# Shaping a minibinder for an acyl carrier protein

A serine set between an aspartate and a leucine marks this site on an acyl carrier protein from Actinomycetes. In this family, that serine typically carries the phosphopantetheine arm.

Target sequence: MITEHSAGIIAALEDIYAEIKHVRRELNPSDHIVRDLDIDSLAAVELVVALERRFGLDLLGDGRAAGAQTVGDLVALLREAGA

Starting binder, 76 residues: SASEIERELKEFLGPESEDAHEIAVRAAHFVKEGIFTEKEVAEPLEKRIRSRIPGFSDERVAKAMRIHSELIAALQ

A model of the two together, with the target as the first chain:
Amino acid sequence: MITEHSAGIIAALEDIYAEIKHVRRELNPSDHIVRDLDIDSLAAVELVVALERRFGLDLLGDGRAAGAQTVGDLVALLREAGA
Amino acid sequence: SASEIERELKEFLGPESEDAHEIAVRAAHFVKEGIFTEKEVAEPLEKRIRSRIPGFSDERVAKAMRIHSELIAALQ
Repeated sequence: MITEHSAGIIAALEDIYAEIKHVRRELNPSDHIVRDLDIDSLAAVELVVALERRFGLDLLGDGRAAGAQTVGDLVALLREAGA
Repeated sequence: SASEIERELKEFLGPESEDAHEIAVRAAHFVKEGIFTEKEVAEPLEKRIRSRIPGFSDERVAKAMRIHSELIAALQ
């Protein structure tokens, strides 16, 4: 079961994903950001920039973003950063 | 000096670049953090620059990419 807080973050990710890729799909914690969501290097940069703007965060700078491979990893990173 | 190179890239791309310089700078940070390699970002970034600044010659795009590569090196 996804927590209510994590569900809100996933909904935001789905909105931003749709803006970048121009298709809407559900994002599951197990989805791999690159392989499963078909996000290339610059789309990943766009995603991070959009998330930083939406939540008022800085998601780079201490290397934690390099470890985020799945949607679930990204949700955890966002929660830890204060989303 | 990374700050000076970021400023050089912004000035070189110009005010008409929209978000291209912002994306280029963040892409360099993604390479610094090991999320992607410089090779992986190079072609998509060239495409973004050509899209945002269609008047750039191949030579000017190549120079922008050299400045971007210098930024990546300076961040290491």

All structures and binding outcomes here are computed by a prediction model, not measured. Each variant changes the best binder so far, called the template. Residues belong to the binder unless marked as the target's.

## 1. Positions 15, 30, 33 and 68

Problem: Do P15E, F30R, E33S and H68F strengthen or weaken the predicted complex?

Solution: They weaken it, and the model cannot place the variant reliably. F30 on helix 2 lies against target V45, V48 and L60, a greasy patch that probably suits arginine poorly. E33 only grazes target G63, while P15 and H68, on helices 1 and 4, make no lasting contact.

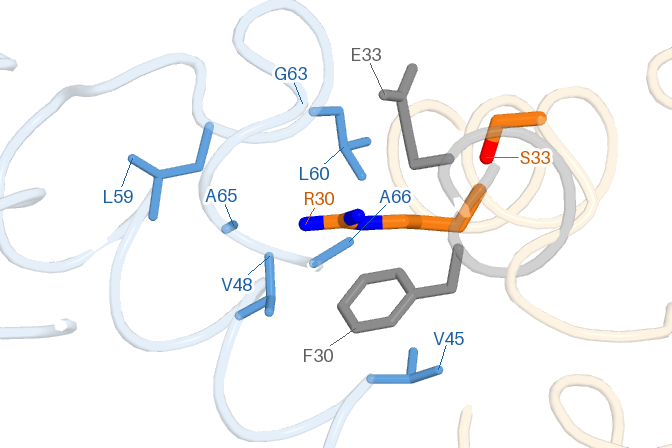
F30R and E33S near target V45, V48, L60 and G63, with old side chains gray, new ones orange and target residues blue. Throughout, dashed lines are the polar contacts of just the one model drawn; only those that persist from model to model count as bonds in the text.

## 2. Positions 23, 35 and 41

Problem: Judge the I23V, I35K, V41A variant: does predicted binding drop?

Solution: Yes, it drops, and the pose is uncertain. I23 on helix 2 meets target L42, V45 and E46, loop residue I35 covers target A66, and V41 on helix 3 brushes target S41. Trimming two side chains and charging a third may cost nonpolar contact.

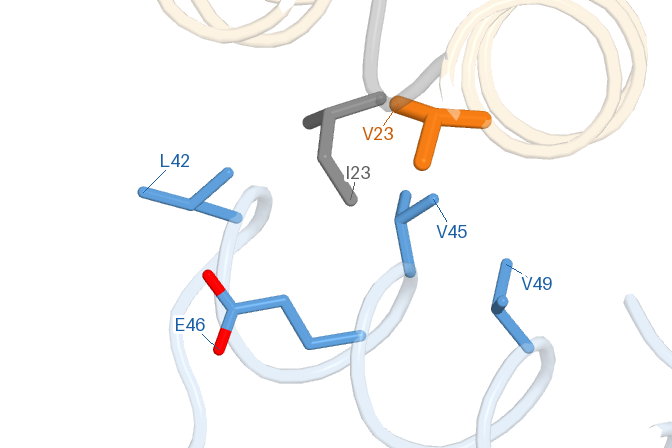
I23V beside target L42, V45, E46 and V49.

## 3. Positions 29, 33, 44 and 48

Problem: Consider H29K, E33S, P44M and R48F. Do they raise, lower or preserve predicted binding?

Solution: They lower it, leaving no dependable pose. In the template, H29 and E33 hardly reach the target. P44 and R48 on helix 3 rest on target L42, and R48 pairs with target E46. Phenylalanine cannot keep that salt bridge, but no change is tested alone.

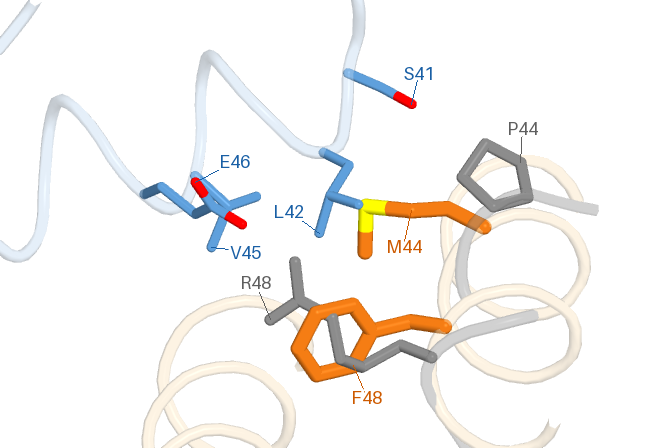
P44M and R48F near target L42 and E46.

## 4. Positions 29, 36, 41 and 48

Problem: Do H29Y, F36N, V41A and R48F strengthen or weaken the modelled complex?

Solution: They weaken it, and the placement is unreliable. Loop residue F36 covers target S41 and A44, and a small, polar asparagine may leave that surface exposed. The other changes could also contribute.

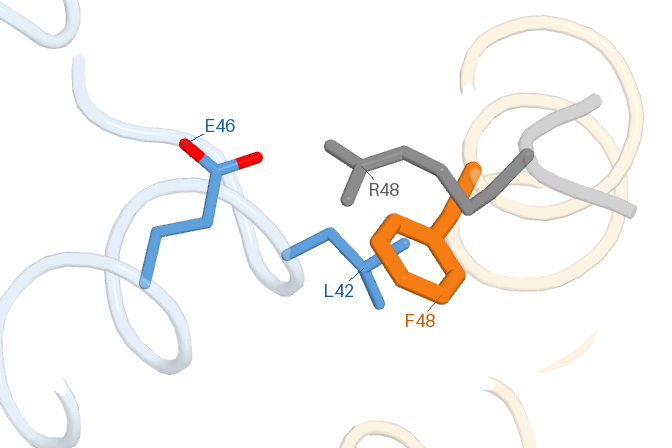
R48F near target L42 and E46, with the variant laid onto the template's pose.

## 5. Position 22

Problem: Judge the E22I variant: does predicted binding drop?

Solution: No, it climbs sharply. E22 on helix 2 forms a salt bridge with target R53, whereas isoleucine just skims target V49 and R53. Nearby, I23 gains contact with target V49, and R26 with target V45. The helix seems to settle more closely onto the nonpolar surface, outweighing the lost charge pair. This variant becomes the template.

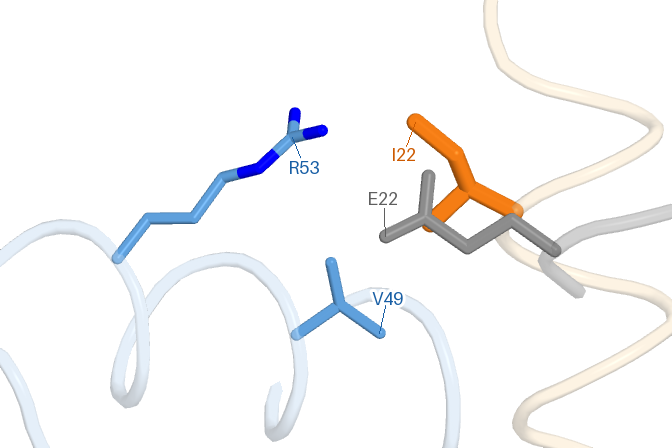
E22I beside target V49 and R53.

## 6. Positions 22, 30 and 48

Problem: Consider I22F, F30M and R48M. Do they raise, lower or preserve computed binding?

Solution: They lower it greatly. M30 keeps the ring's partners, target A44, V45, V48 and L60. However, F22 no longer reaches target V49, M48 gives up the salt bridge to target E46, and I23 loses target L42, E46 and V49. The bulkier residue at 22 may unseat helix 2.

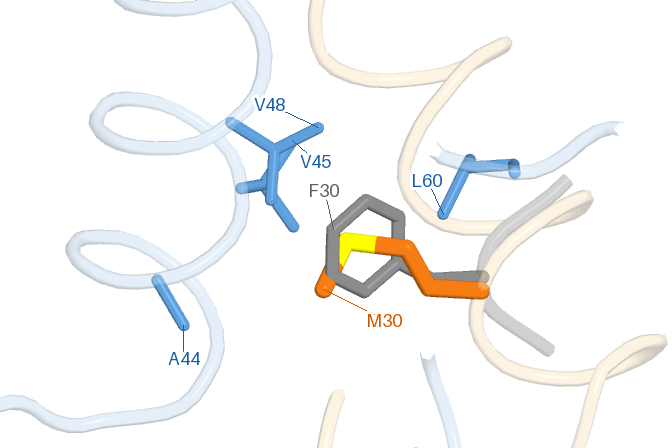
F30M among target A44, V45, V48 and L60.

## 7. Positions 30, 45 and 48

Problem: Do F30I, L45V and R48W strengthen or weaken the predicted complex?

Solution: They weaken it severely. I30 retains target V45 and V48 but misses A44 and L60, suggesting too short a reach. On helix 3, the shortened residue 45 lets go of target L42, and W48 touches target E46 without a charge to pair. I23 and R26 also lose contacts, though F36 gains target D40.

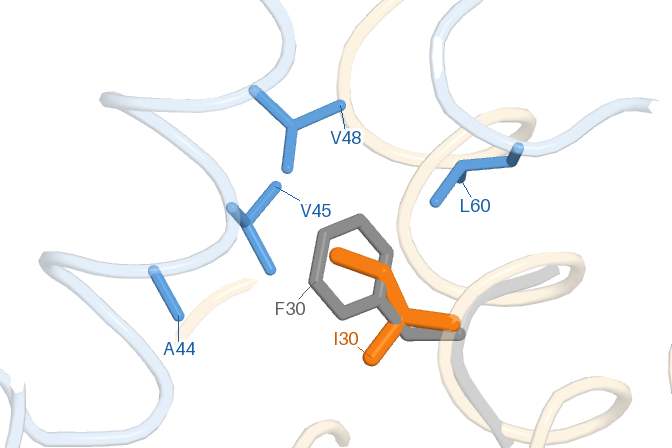
F30I among target A44, V45, V48 and L60.

## 8. Positions 33, 40 and 44

Problem: Judge the E33R, E40D, P44S variant: does predicted binding drop?

Solution: Yes, it drops steeply, with no trustworthy pose. In the template, E33 leans on target L60, E40 on helix 3 has a backbone hydrogen bond with target S41, and P44 meets target L42. A shorter acid and the loss of proline's nonpolar ring could both loosen helix 3.

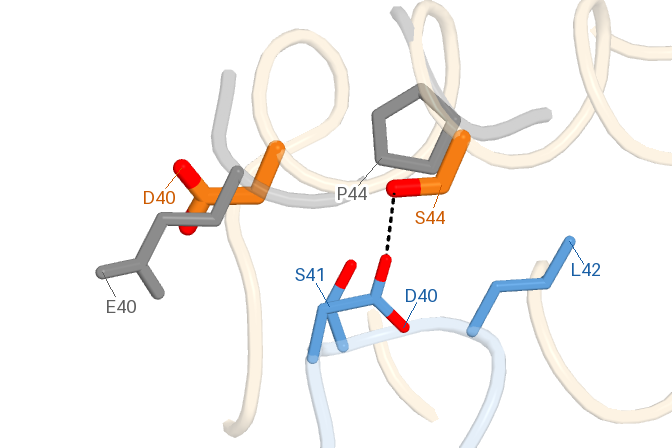
P44S and E40D near target D40, S41 and L42.

## 9. Position 19

Problem: Consider D19T. Does it raise, lower or preserve predicted binding?

Solution: It lowers it sharply, and the pose becomes uncertain. D19 on helix 2 sits near target E46, so removing a like charge might seem helpful. The contacts do not explain the loss. Aspartate may help stabilize the start of its helix.

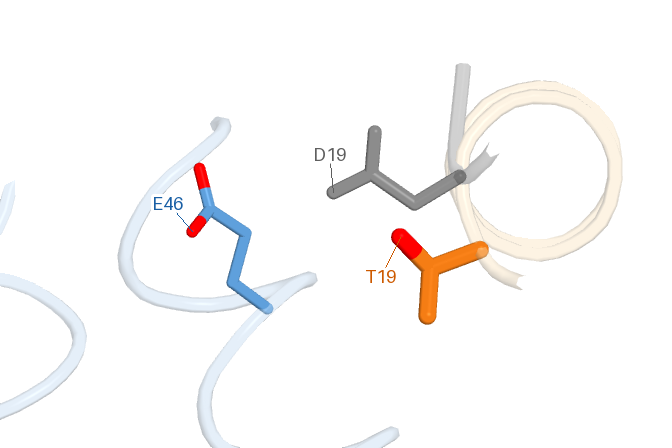
D19T near target E46.

## 10. Positions 30, 35, 36 and 48

Problem: Do F30Y, I35E, F36K and R48L strengthen or weaken the modelled complex?

Solution: They weaken it greatly, and no clear docking emerges. The loop changes put charges where I35 covers target A65 and A66 and where F36 covers target S41 and A44. Y30 adds a hydroxyl at the greasy patch, and L48 cannot pair with target E46. Burying polar groups is a plausible cost.

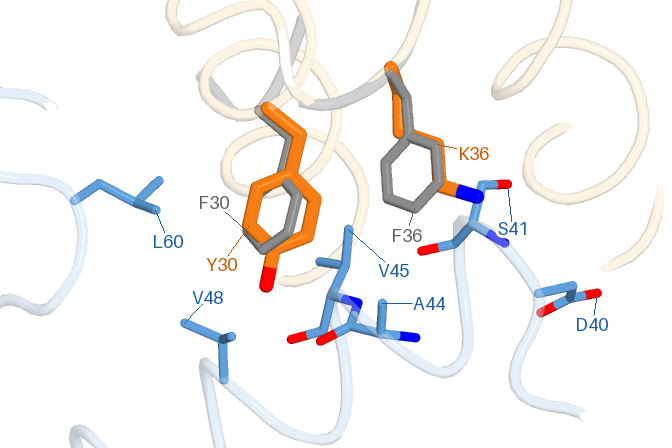
F30Y and F36K near target S41, A44, V45, V48 and L60, with the variant laid onto the template's pose.

## 11. Positions 30, 35 and 41

Problem: Judge the F30M, I35L, V41S variant: does computed binding drop?

Solution: Yes, it drops heavily, and the model is unsure of the placement. M30 and L35 remain nonpolar but differ in shape, while serine replaces a valine that brushes target S41 and L42. Greasiness alone may not suffice, though the serine could be responsible.

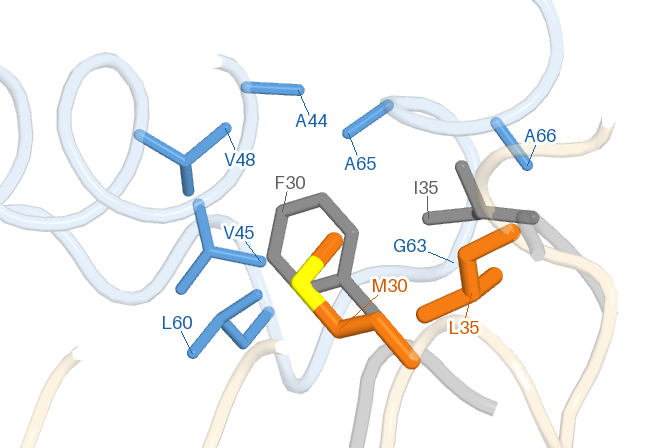
F30M and I35L near target V45, V48, L60, A65 and A66.

## 12. Positions 22, 36 and 55

Problem: Consider I22R, F36Y and G55N. Do they raise, lower or preserve predicted binding?

Solution: They lower it greatly, without a reliable pose. Arginine at 22 may be repelled by target R53, and Y36 adds a hydroxyl to the ring that covers target S41 and A44. G55 lies in a loop with no steady hold on the target.

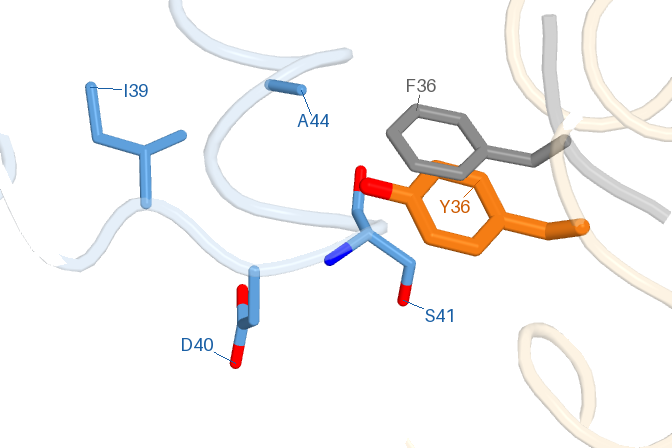
F36Y near target D40, S41 and A44.

## 13. Position 33

Problem: Does E33M strengthen or weaken the predicted complex?

Solution: It weakens it substantially. Methionine, near the end of helix 2, keeps target L60 and adds G63, but R26 loses target V45 and I35 loses target A65. These small shifts do not clearly account for so large a decline.

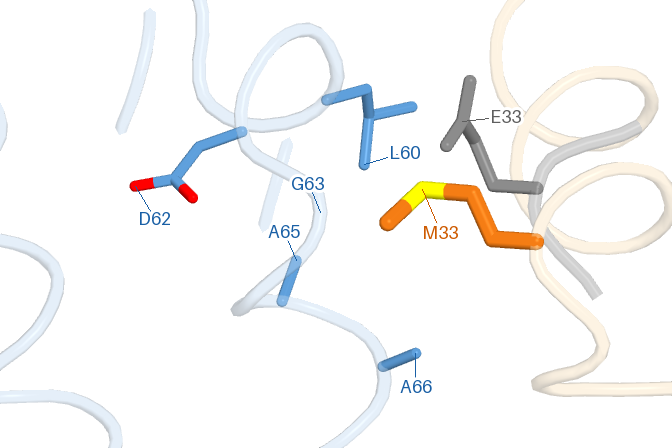
E33M beside target L60 and G63.

## 14. Positions 19, 23 and 44

Problem: Judge the D19E, I23V, P44S variant: does predicted binding drop?

Solution: Yes, it drops steeply, and the docking is doubtful. The longer E19 may bring its charge closer to target E46. V23 shortens a side chain spanning target L42, V45, E46 and V49, and S44 offers target L42 less nonpolar surface.

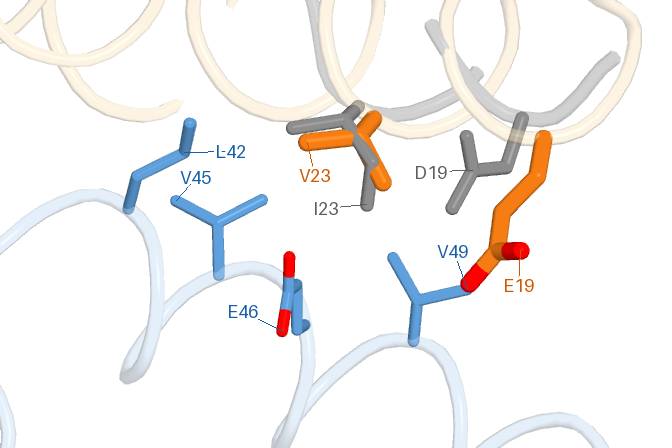
I23V and D19E near target L42, V45, E46 and V49.

## 15. Positions 30, 35 and 36

Problem: Consider F30L, I35Q and F36L. Do they raise, lower or preserve modelled binding?

Solution: They lower it sharply, with no settled pose. Both rings flanking target A44 shrink to leucine, and a polar amide replaces the isoleucine over target A65 and A66. Together they probably cover the nonpolar surface less well.

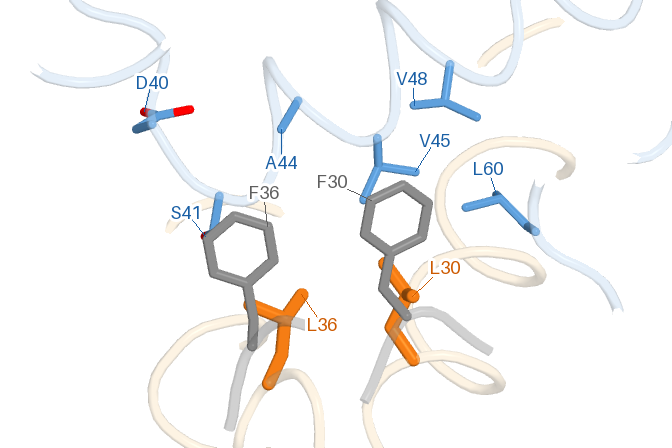
F30L and F36L near target S41, A44, V45, V48 and L60.

## 16. Positions 33, 45 and 48

Problem: Do E33Y, L45I and R48F strengthen or weaken the predicted complex?

Solution: They strengthen it. Y33 lies against target L60 and G63 and hydrogen-bonds to the backbone of target L60 and G61, which neither E33 nor M33 does. That may offset several losses. F48 keeps target L42 but drops the salt bridge, while I23, P44 and I45 lose all or most contact with that leucine, and R26 leaves target V45. No single change can be credited, and all three enter the template.

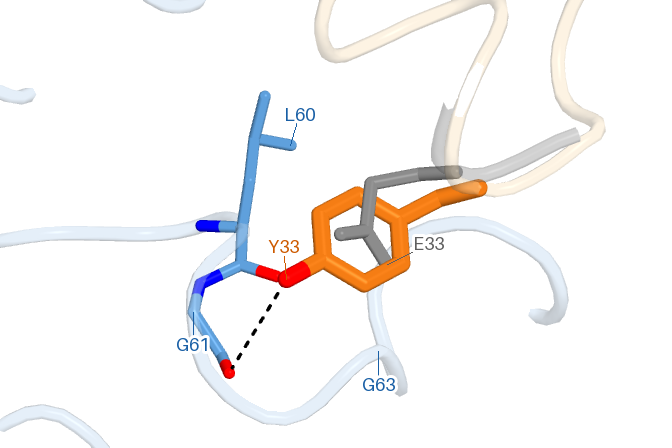
E33Y beside target L60, G61 and G63.

## 17. Positions 12, 40, 52 and 60

Problem: Judge the F12L, E40L, R52K, R60K variant: does predicted binding drop?

Solution: No, it climbs. L40 trades the backbone hydrogen bond with target S41 for packing against it, and shedding a negative charge near target D40 may help. K52 on helix 3 loses a faint touch on target E46. Positions 12 and 60, on helices 1 and 4, make no steady contact but could affect the fold. All four carry forward.

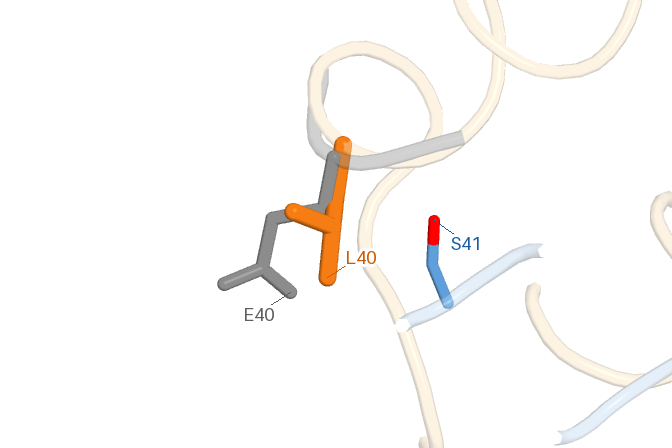
E40L beside target S41.

## 18. Positions 26, 33, 36 and 45

Problem: Consider R26K, Y33H, F36Y and I45L. Do they raise, lower or preserve predicted binding?

Solution: They lower it greatly. R26 on helix 2 pairs with target E52 and D58, but lysine, with its smaller charged head, keeps only E52. H33 gives up target G61 and G63 and scarcely reaches L60. Both F30 and Y36 lose target A44, and L40 loses target S41. Gains on target L42, V45 and E46 apparently cannot compensate.

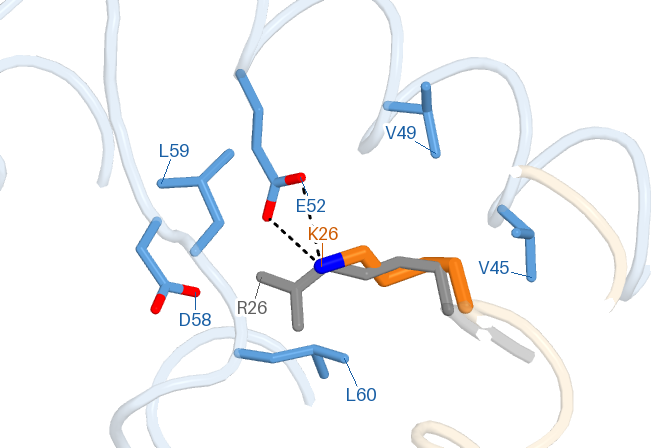
R26K near target V45, V49, E52, D58 and L60.

## What the target asks of a binder

The best design is variant 17, carrying F12L, E22I, E33Y, E40L, L45I, R48F, R52K and R60K. Its modelled interface is confident, and its predicted binding is far better than at the start.

Final sequence: SASEIERELKELLGPESEDAHIIAVRAAHFVKYGIFTEKLVAEPIEKFIRSKIPGFSDEKVAKAMRIHSELIAALQ

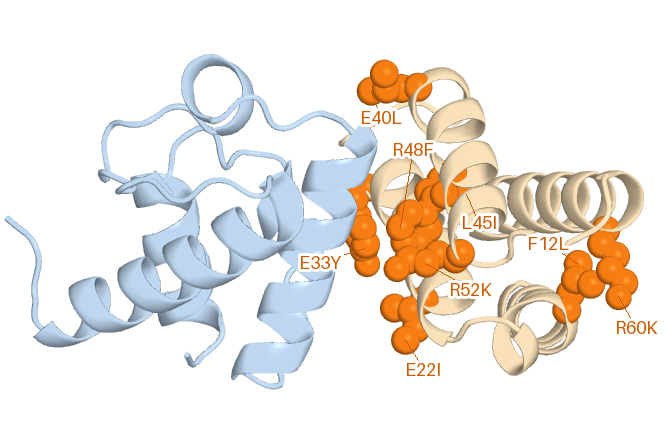
The final complex, with the target pale blue, the binder pale orange and side chains that differ from the start as orange spheres.

The predictions favor a nonpolar core along helix 2: isoleucines at 22 and 23 against target V49, A27 against target V45, and F30 across target A44, V45, V48 and L60. Around it, Y33 covers the target's L60 to G63 loop and I35 its A65 and A66. Nonpolar F36 and L40 meet target S41, and F48 meets target L42.

At the rim, they favor arginine at 26, bridging target E52 and D58, and aspartate at 19, which pairs with target R53 in the final model. The starting salt bridges from 22 and 48 appear dispensable.

The predictions argue against D19T and E33M, each tested alone. Less certainly, since those changes come in groups, they discourage shortening I23, replacing F30 or F36, and putting polar side chains at 35.